# Shaping a minibinder against the flagellar protein FliT

Our target was the flagellar protein FliT from Spongiibacter: MAVPADIGALRAAELLSPRQQQLRELLLMTEEIGSLAEQGEWNEALSRQRDRRLAMEAFFAQACSAEESELVAQVIQHILTIDDRVSTALANKRNTLSHKQLEHRRKAQNVGRYLSNC

Our starting point was this 64-residue minibinder: MTKKEAIKKLKEIMDNPKHKELFKNPSKEKAKKHIKLIGKILIILATGEYDEEEIKELVDELLQ

In silico complex, binder last:
């Protein structure tokens, strides 16, 4: 079975080997995680990340063939691009939560009776 | 090496012309080893808890 030439062909293919179906699944899961993160659906993004981890373990447990290696590299580049965006967005959310926690403590100390401010 | 640092380093490695040429050239065993190491790093980063020194060692192995 012919190896798709690039990510676009992988997405559009009507017939894929089981190995190629695993690779397309990783691609699509990664895109879904990115979309969920951009929408602020972090609980669902984390749930899909756990599913993707299992799929990654299954895919990478089998040695990559020479014929698929260029396509796999392209999928890896796509994963890294999206994961960079998700990692940045998560770090910003974590910093925002830390700021809210510090503001809560500061306001509790200064006022002693409190405005709810999260 | 933090998760964000590891992701950026991997992107730089994957964008490097020498590494791109690796996947187009007949040295197929080097390409397979390279993909295997990257896959291992991606899985470790996805676990949520990981040893930063382990990531650094794997990244350093890629740069050999």
């Amino acid at each position: 079975m012919a190896v798709p030439a690039d990510i676009g062909a992988l997405r559009a293919a009507e017939l894929l080997s089981p190995r190629q179906q695993q690779l397309r699944e990783l691609l699509l899961m990664t895109e879904e995680i990115g979309s969920l993160a951009e929408q602020g659906e972090w609980n669902e993004a984390l749930s899909r990340q756990r599913d993707r981890r299992l799929a990654m373990e299954a895919f990478f447990a089998q040695a990559c063939s020479a014929e698929e290696s260029e396509l796999v590299a392209q999928v890896i580049q796509h994963i890294l691009t999206i994961d960079d965006r998700v990692s940045t967005a998560l770090a910003n959310k974590r910093n925002t939560l830390s700021h809210k926690q510090l503001e809560h403590r500061r306001k509790a100390q200064n006022v002693g009776r409190y405005l709810s401010n999260c | 090496m933090t998760k964000k640092e590891a992701i950026k380093k991997l992107k730089e490695i994957m964008d490097n012309p020498k590494h791109k040429e690796l996947f187009k050239n007949p040295s197929k065993e080097k390409a397979k080893k390279h993909i295997k190491l990257i896959g291992k790093i991606l899985i470790i980063l996805a676990t949520g808890e990981y040893d930063e020194e382990e990531i650094k060692e794997l990244v350093d192995e890629l740069l050999q």

Picture the site as a mostly helical surface, with the target's hydrophobic Met56, Phe60, Ile76 and Leu80 lying among charged residues such as Arg53, Glu57 and Asp84. The binder met it mainly with its first and third helices.

Every structure here was predicted, and every change in binding was computed from those structures rather than measured. Each candidate made replacements in the best binder so far, which we'll call the reference, and was compared with it.

## 1. Positions 26 and 28

We begin with proline 26 to glycine and lysine 28 to serine. Predicted binding far surpassed that of the starting design.

In this binder loop, Pro26 had made no steady target contact, whereas Gly26 grazed the target's Ala66 and Ser69. Lys28 had rested against Ala66, a contact Ser28 gave up. A more flexible loop may have let the binder settle better, though neither replacement was tested alone. This candidate became the reference.

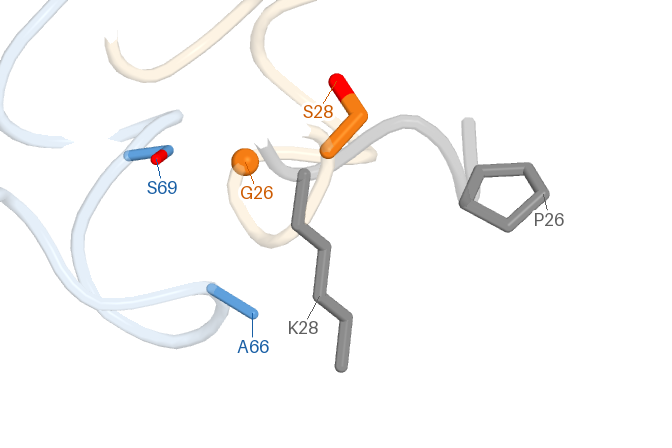
Proline 26 to glycine and lysine 28 to serine near target Ala66 and Ser69, with the old binder laid onto the new pose, old side chains gray, new ones orange and target residues blue. Each close-up shows one of several predicted models, with close polar atoms joined by dashes; the discussion ignores those that don't recur across predictions.

## 2. Positions 42 and 43

Next came leucine 42 to isoleucine and isoleucine 43 to phenylalanine. Computed affinity was far lower than the reference's.

From the third helix, Leu42 had packed against the target's Met56, Phe60 and Ile76, and Ile43 against Met56 and Glu57. Afterwards, the binder could not be placed reliably. Both newcomers were hydrophobic, which suggests that shape mattered too.

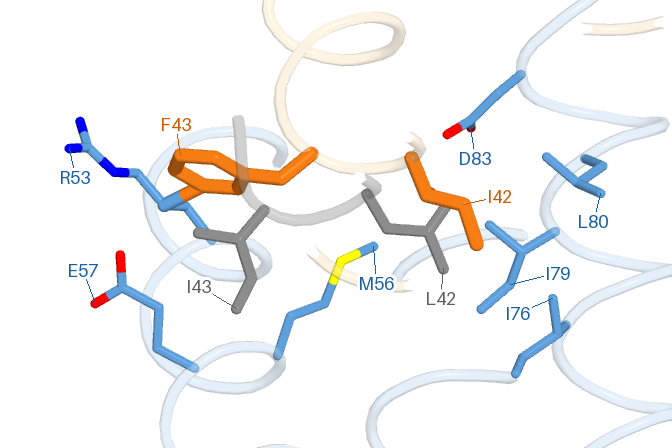
Leucine 42 to isoleucine and isoleucine 43 to phenylalanine, with target Met56, Glu57, Ile76 and Leu80.

## 3. Position 43

What about isoleucine 43 to tyrosine alone? Given this replacement, the binder was expected to bind far worse.

Where Ile43 had fitted against the target's Met56 and Glu57, no dependable arrangement emerged. A bulky aromatic ring probably did not suit that space.

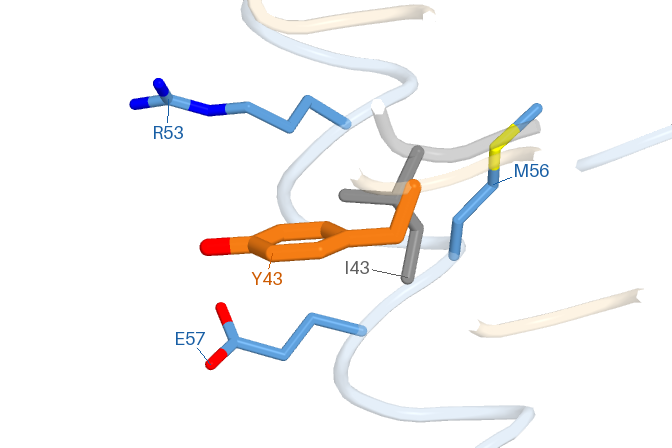
Isoleucine 43 to tyrosine beside target Arg53, Met56 and Glu57.

## 4. Positions 27 and 43

With serine 27 to asparagine and isoleucine 43 to lysine, the modelled association was far weaker than in the reference.

Either loop residue at 27 only brushed the target's Ala66. You might expect Lys43 to pair with the target's Glu57, but it merely packed there and lost isoleucine's contact with Met56. That lost hydrophobic fit may have outweighed a new contact between binder Ile35 and target Val72.

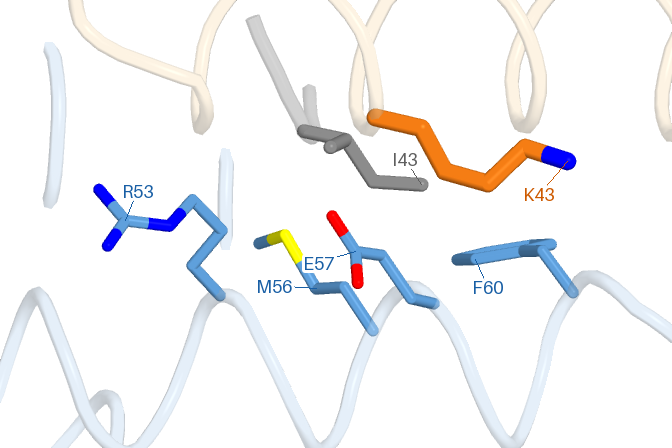
Isoleucine 43 to lysine among target Arg53, Met56, Glu57 and Phe60.

## 5. Positions 15 and 43

Under aspartate 15 to proline and isoleucine 43 to leucine, predicted binding was far worse.

Asp15 had hydrogen-bonded to the target's Gln77, while Ile43 lay against Met56 and Glu57. The candidate had no trustworthy placement. Proline cannot make that hydrogen bond and can strain a helix, and leucine branches differently from isoleucine, so either could have been responsible.

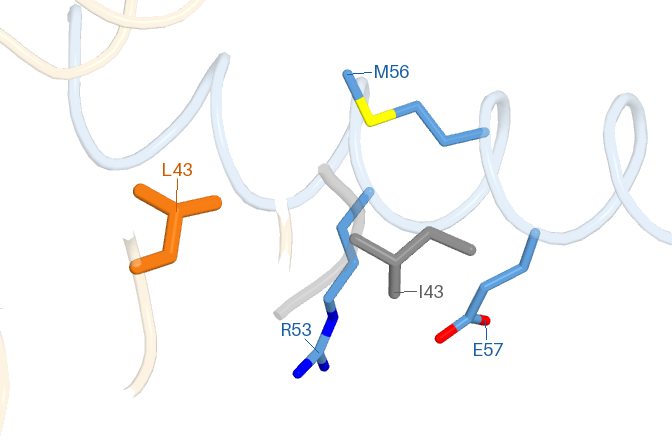
Isoleucine 43 to leucine, laid onto the earlier design's pose, with target Arg53, Met56 and Glu57.

## 6. Positions 7 and 42

Now take isoleucine 7 to leucine with leucine 42 to phenylalanine. Computed binding trailed the reference's by a wide margin.

On the first helix, Ile7 had leaned on the target's Leu80, Asp83 and Asp84, while Leu42 met Met56, Phe60 and Ile76. No convincing complex was predicted afterwards. Altered branching or added bulk may have spoiled a close fit.

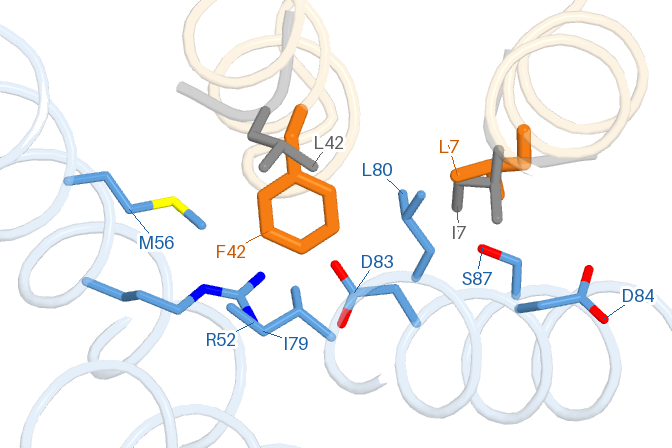
Isoleucine 7 to leucine and leucine 42 to phenylalanine, with target Met56, Leu80, Asp83 and Asp84.

## 7. Position 8

Lysine 8 to glutamate reversed a charge on the first helix. Predicted affinity was similar to the reference's.

Lys8 had formed a salt bridge with the target's Asp84, and Glu8 made no lasting contact. That bridge was apparently dispensable. The replacement was not kept.

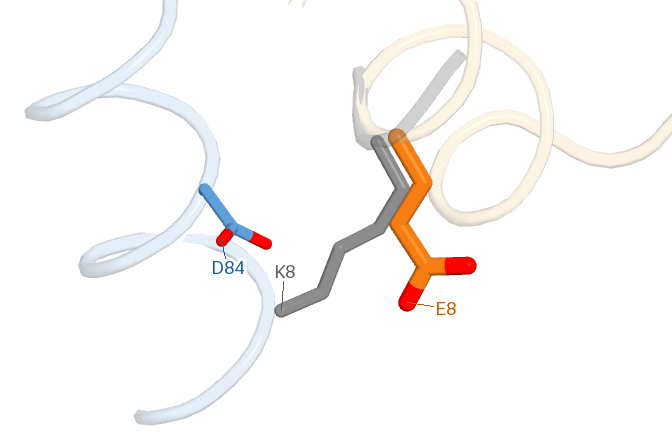
Lysine 8 to glutamate near target Asp84.

## 8. Position 11

One helical turn along came lysine 11 to aspartate. With this change, the binder was expected to bind far worse.

Lys11 had also bridged to the target's Asp84, but it packed against that residue and Leu80 as well. With Asp11, the binder's placement became uncertain. A short acidic side chain would plausibly forfeit the packing and repel Asp84. Notice how differently two lysines with the same partner behaved.

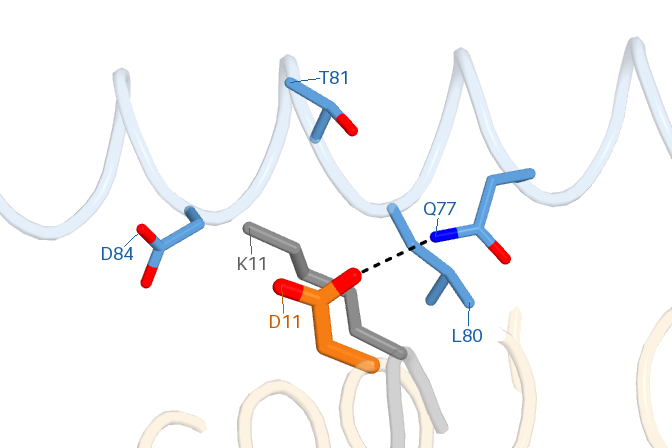
Lysine 11 to aspartate with target Gln77, Leu80, Thr81 and Asp84.

## 9. Positions 23 and 35

With phenylalanine 23 to leucine and isoleucine 35 to threonine, the modelled hold on the target was weaker than the reference's.

On the second helix, Phe23 had sat against target Ala73, whereas Leu23 met Cys64, Ser65 and Ala66. On the third, Thr35 kept isoleucine's contacts with target Phe60 and Cys64, traded Ser69 for Ala63, and hydrogen-bonded to the Cys64 backbone. The whole binder shifted and gained other contacts, but its Ile7 left target Asp83 and Asp84, and its Leu10 left Leu80. Loosening the first helix may have cost more than the new contacts returned.

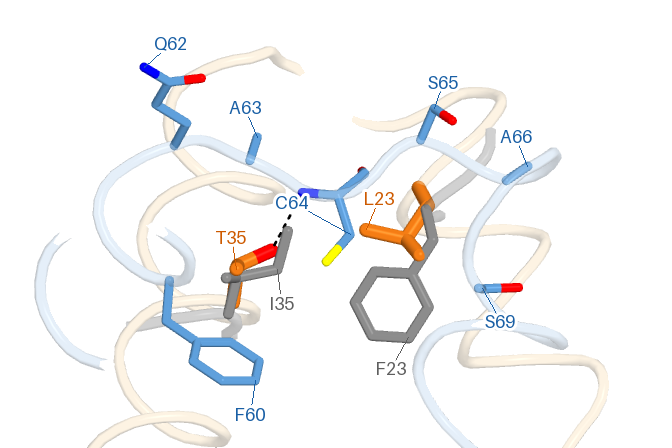
Phenylalanine 23 to leucine and isoleucine 35 to threonine, with the old binder laid onto the new pose, near target Phe60, Cys64 and Ala66.

## 10. Positions 4 and 8

Under lysine 4 to tyrosine and lysine 8 to asparagine, predicted binding was essentially unaffected.

Both lysines had formed salt bridges with the target's Asp84, and Lys4 had hydrogen-bonded to Thr88. Their successors only skimmed Asp84, so those polar links seemed to contribute little. The reference stayed.

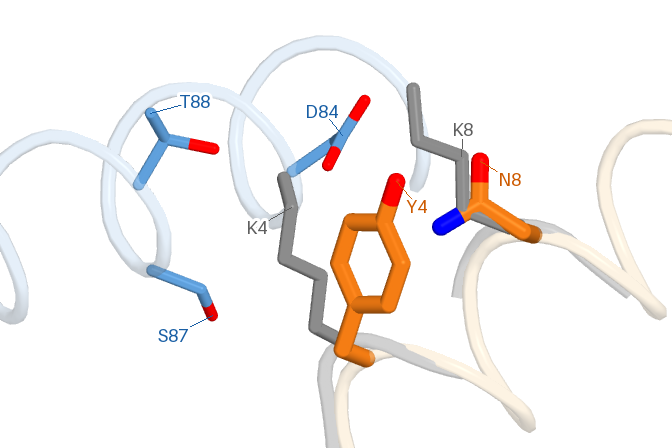
Lysine 4 to tyrosine and lysine 8 to asparagine, with target Asp84, Ser87 and Thr88.

## 11. Positions 7 and 43

Consider isoleucine 7 to threonine with isoleucine 43 to asparagine. Computed binding fell far behind the reference's.

Thr7 held on to the target's Leu80 and Asp84 but lost Asp83. Asn43 kept target Met56, lost Glu57, and packed against Arg53 while hydrogen-bonding to its backbone. Elsewhere, binder Ala46 lost Arg53, although binder Phe23 and Leu42 gained contacts. Polar side chains were probably poor substitutes for isoleucine's hydrophobic surface at one or both positions.

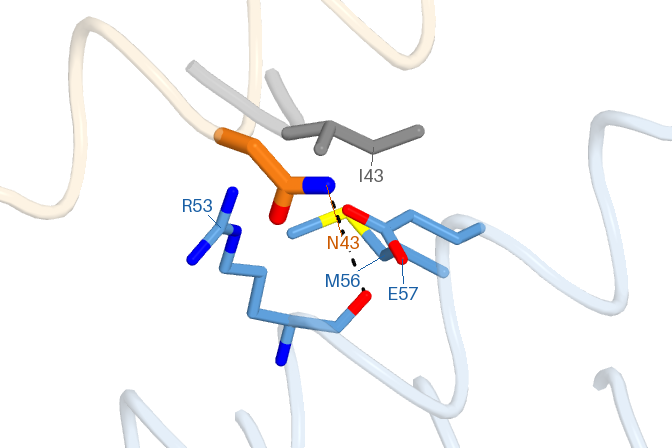
Isoleucine 43 to asparagine beside target Arg53, Met56 and Glu57.

## 12. Positions 46 and 47

At the end of the third helix came alanine 46 to serine and, just beyond it, threonine 47 to lysine. Predicted affinity was higher than the reference's.

Both positions packed against the target's Arg53 before and after. Ser46 added a backbone hydrogen bond to it, while binder Leu42 lost target Met56. The new bond may have secured this polar edge, but the credit belonged to the pair. Both replacements were carried forward.

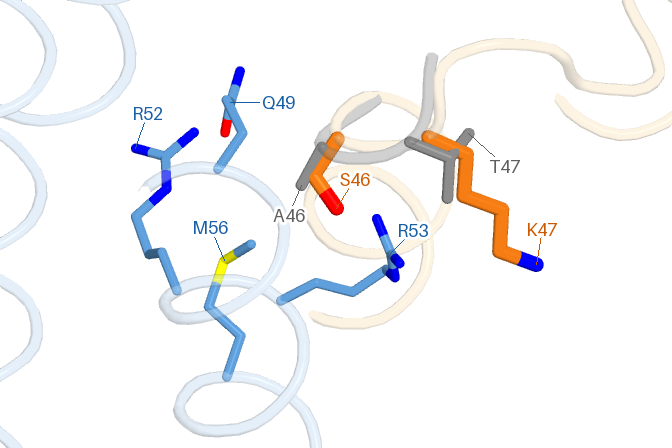
Alanine 46 to serine and threonine 47 to lysine, with target Gln49, Arg52, Arg53 and Met56.

## 13. Positions 39 and 46

Given glycine 39 to asparagine and serine 46 back to alanine, the binder was expected to bind far worse than the new reference.

Gly39 had lightly touched the target's Phe60, and Ser46 had engaged Arg53. No reliable pose remained. Because earlier references had accommodated Ala46, crowding at position 39 seemed the likelier cause, though it was not isolated.

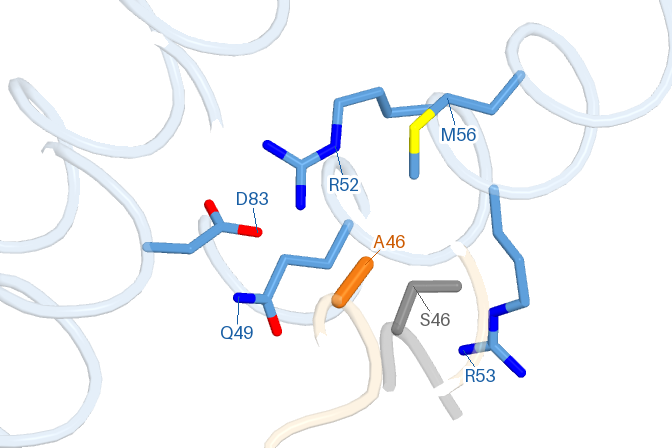
Serine 46 to alanine near target Gln49, Arg53 and Met56.

## 14. Positions 14 and 35

With methionine 14 to tyrosine and isoleucine 35 to valine, the modelled interaction was much weaker than in the reference.

Tyr14 retained methionine's packing against target Ala73, Ile76 and Gln77 and added Leu80, but lost the backbone hydrogen bond to Gln77. The shorter Val35 kept target Phe60 and Cys64 but no longer reached Ser69. Binder Leu42 also traded Ile76 for Met56, and Lys4 lost its salt bridge. The rigid ring, the shortened side chain or both may have disturbed the fit.

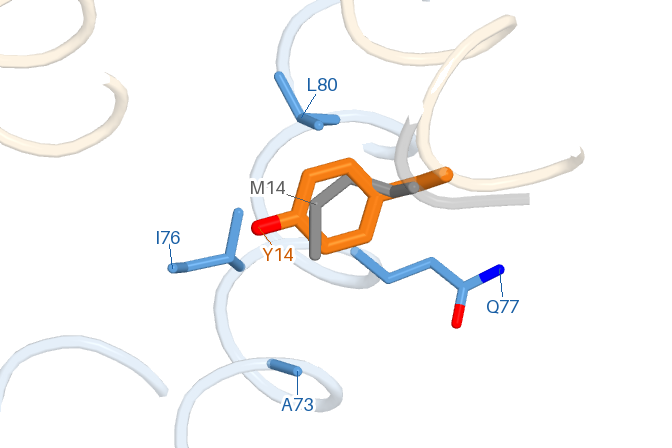
Methionine 14 to tyrosine among target Ala73, Ile76, Gln77 and Leu80.

## 15. Position 34

Under histidine 34 to isoleucine, predicted binding was better.

Neither residue made steady contact with the target, and binder Leu42 lost target Ile76, so the contacts did not explain the gain. Isoleucine may have steadied the third helix within the binder itself. This candidate became the reference.

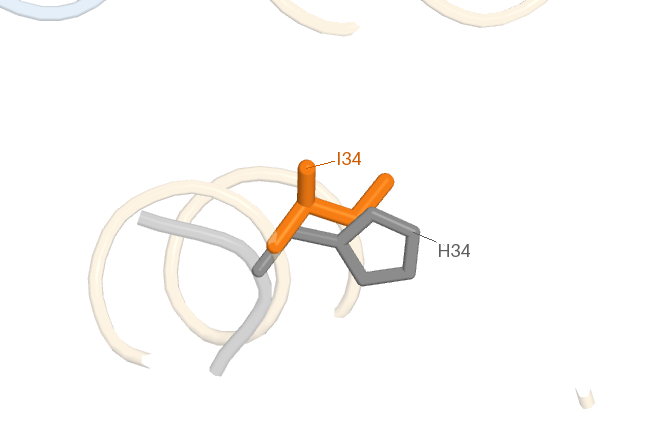
Histidine 34 to isoleucine, with no target residue close enough to be drawn.

## 16. Positions 8 and 32

Then came lysine 8 to glutamine and lysine 32 to valine. Computed binding trailed that of the reference.

In this reference, Lys8 had no steady partner, while Gln8 just reached target Asp84. Either residue at 32 only grazed target Cys64. Farther away, binder Ser46 lost its packing against target Gln49, but these small changes offered no clear explanation. Neither replacement was kept.

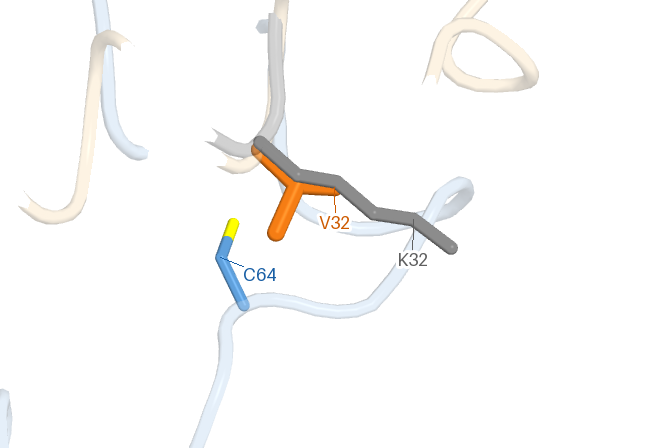
Lysine 32 to valine near target Cys64.

## What this target wants

The best design was candidate 15, predicted to bind far better than the start. It carried Gly26, Ser28, Ile34, Ser46 and Lys47, in this sequence: MTKKEAIKKLKEIMDNPKHKELFKNGSSEKAKKIIKLIGKILIILSKGEYDEEEIKELVDELLQ

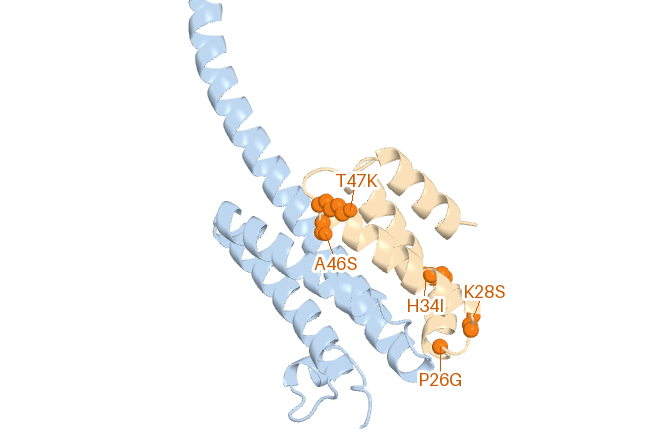
The whole final complex, with the target pale blue, the binder pale orange and side chains that differ from the start as orange spheres.

So what should you take home? On the binder's first helix, the predictions favored hydrophobic Ile7, Leu10 and Met14 along the target's stretch from Ala73 to Asp84, with a long, positive Lys11 lying against Leu80 and pairing with Asp84. The binder's lysines at 4 and 8 appeared less important.

On the third helix, they favored aliphatic Ile35, Ile38, Leu42 and Ile43, supported by Phe23 from the second. Every candidate that replaced Ile43, which faced target Met56, Glu57 and Phe60, was predicted to bind far worse, although only tyrosine was tested alone.

The predicted gains came from around that core: glycine with serine in the loop at 26 and 28, serine with lysine at 46 and 47 near target Arg53, and isoleucine at 34, off the interface. The predictions argued against an acid at binder position 11 and, less directly, against enlarging Gly39 or putting aromatic, polar or differently branched side chains in place of the core's aliphatic ones.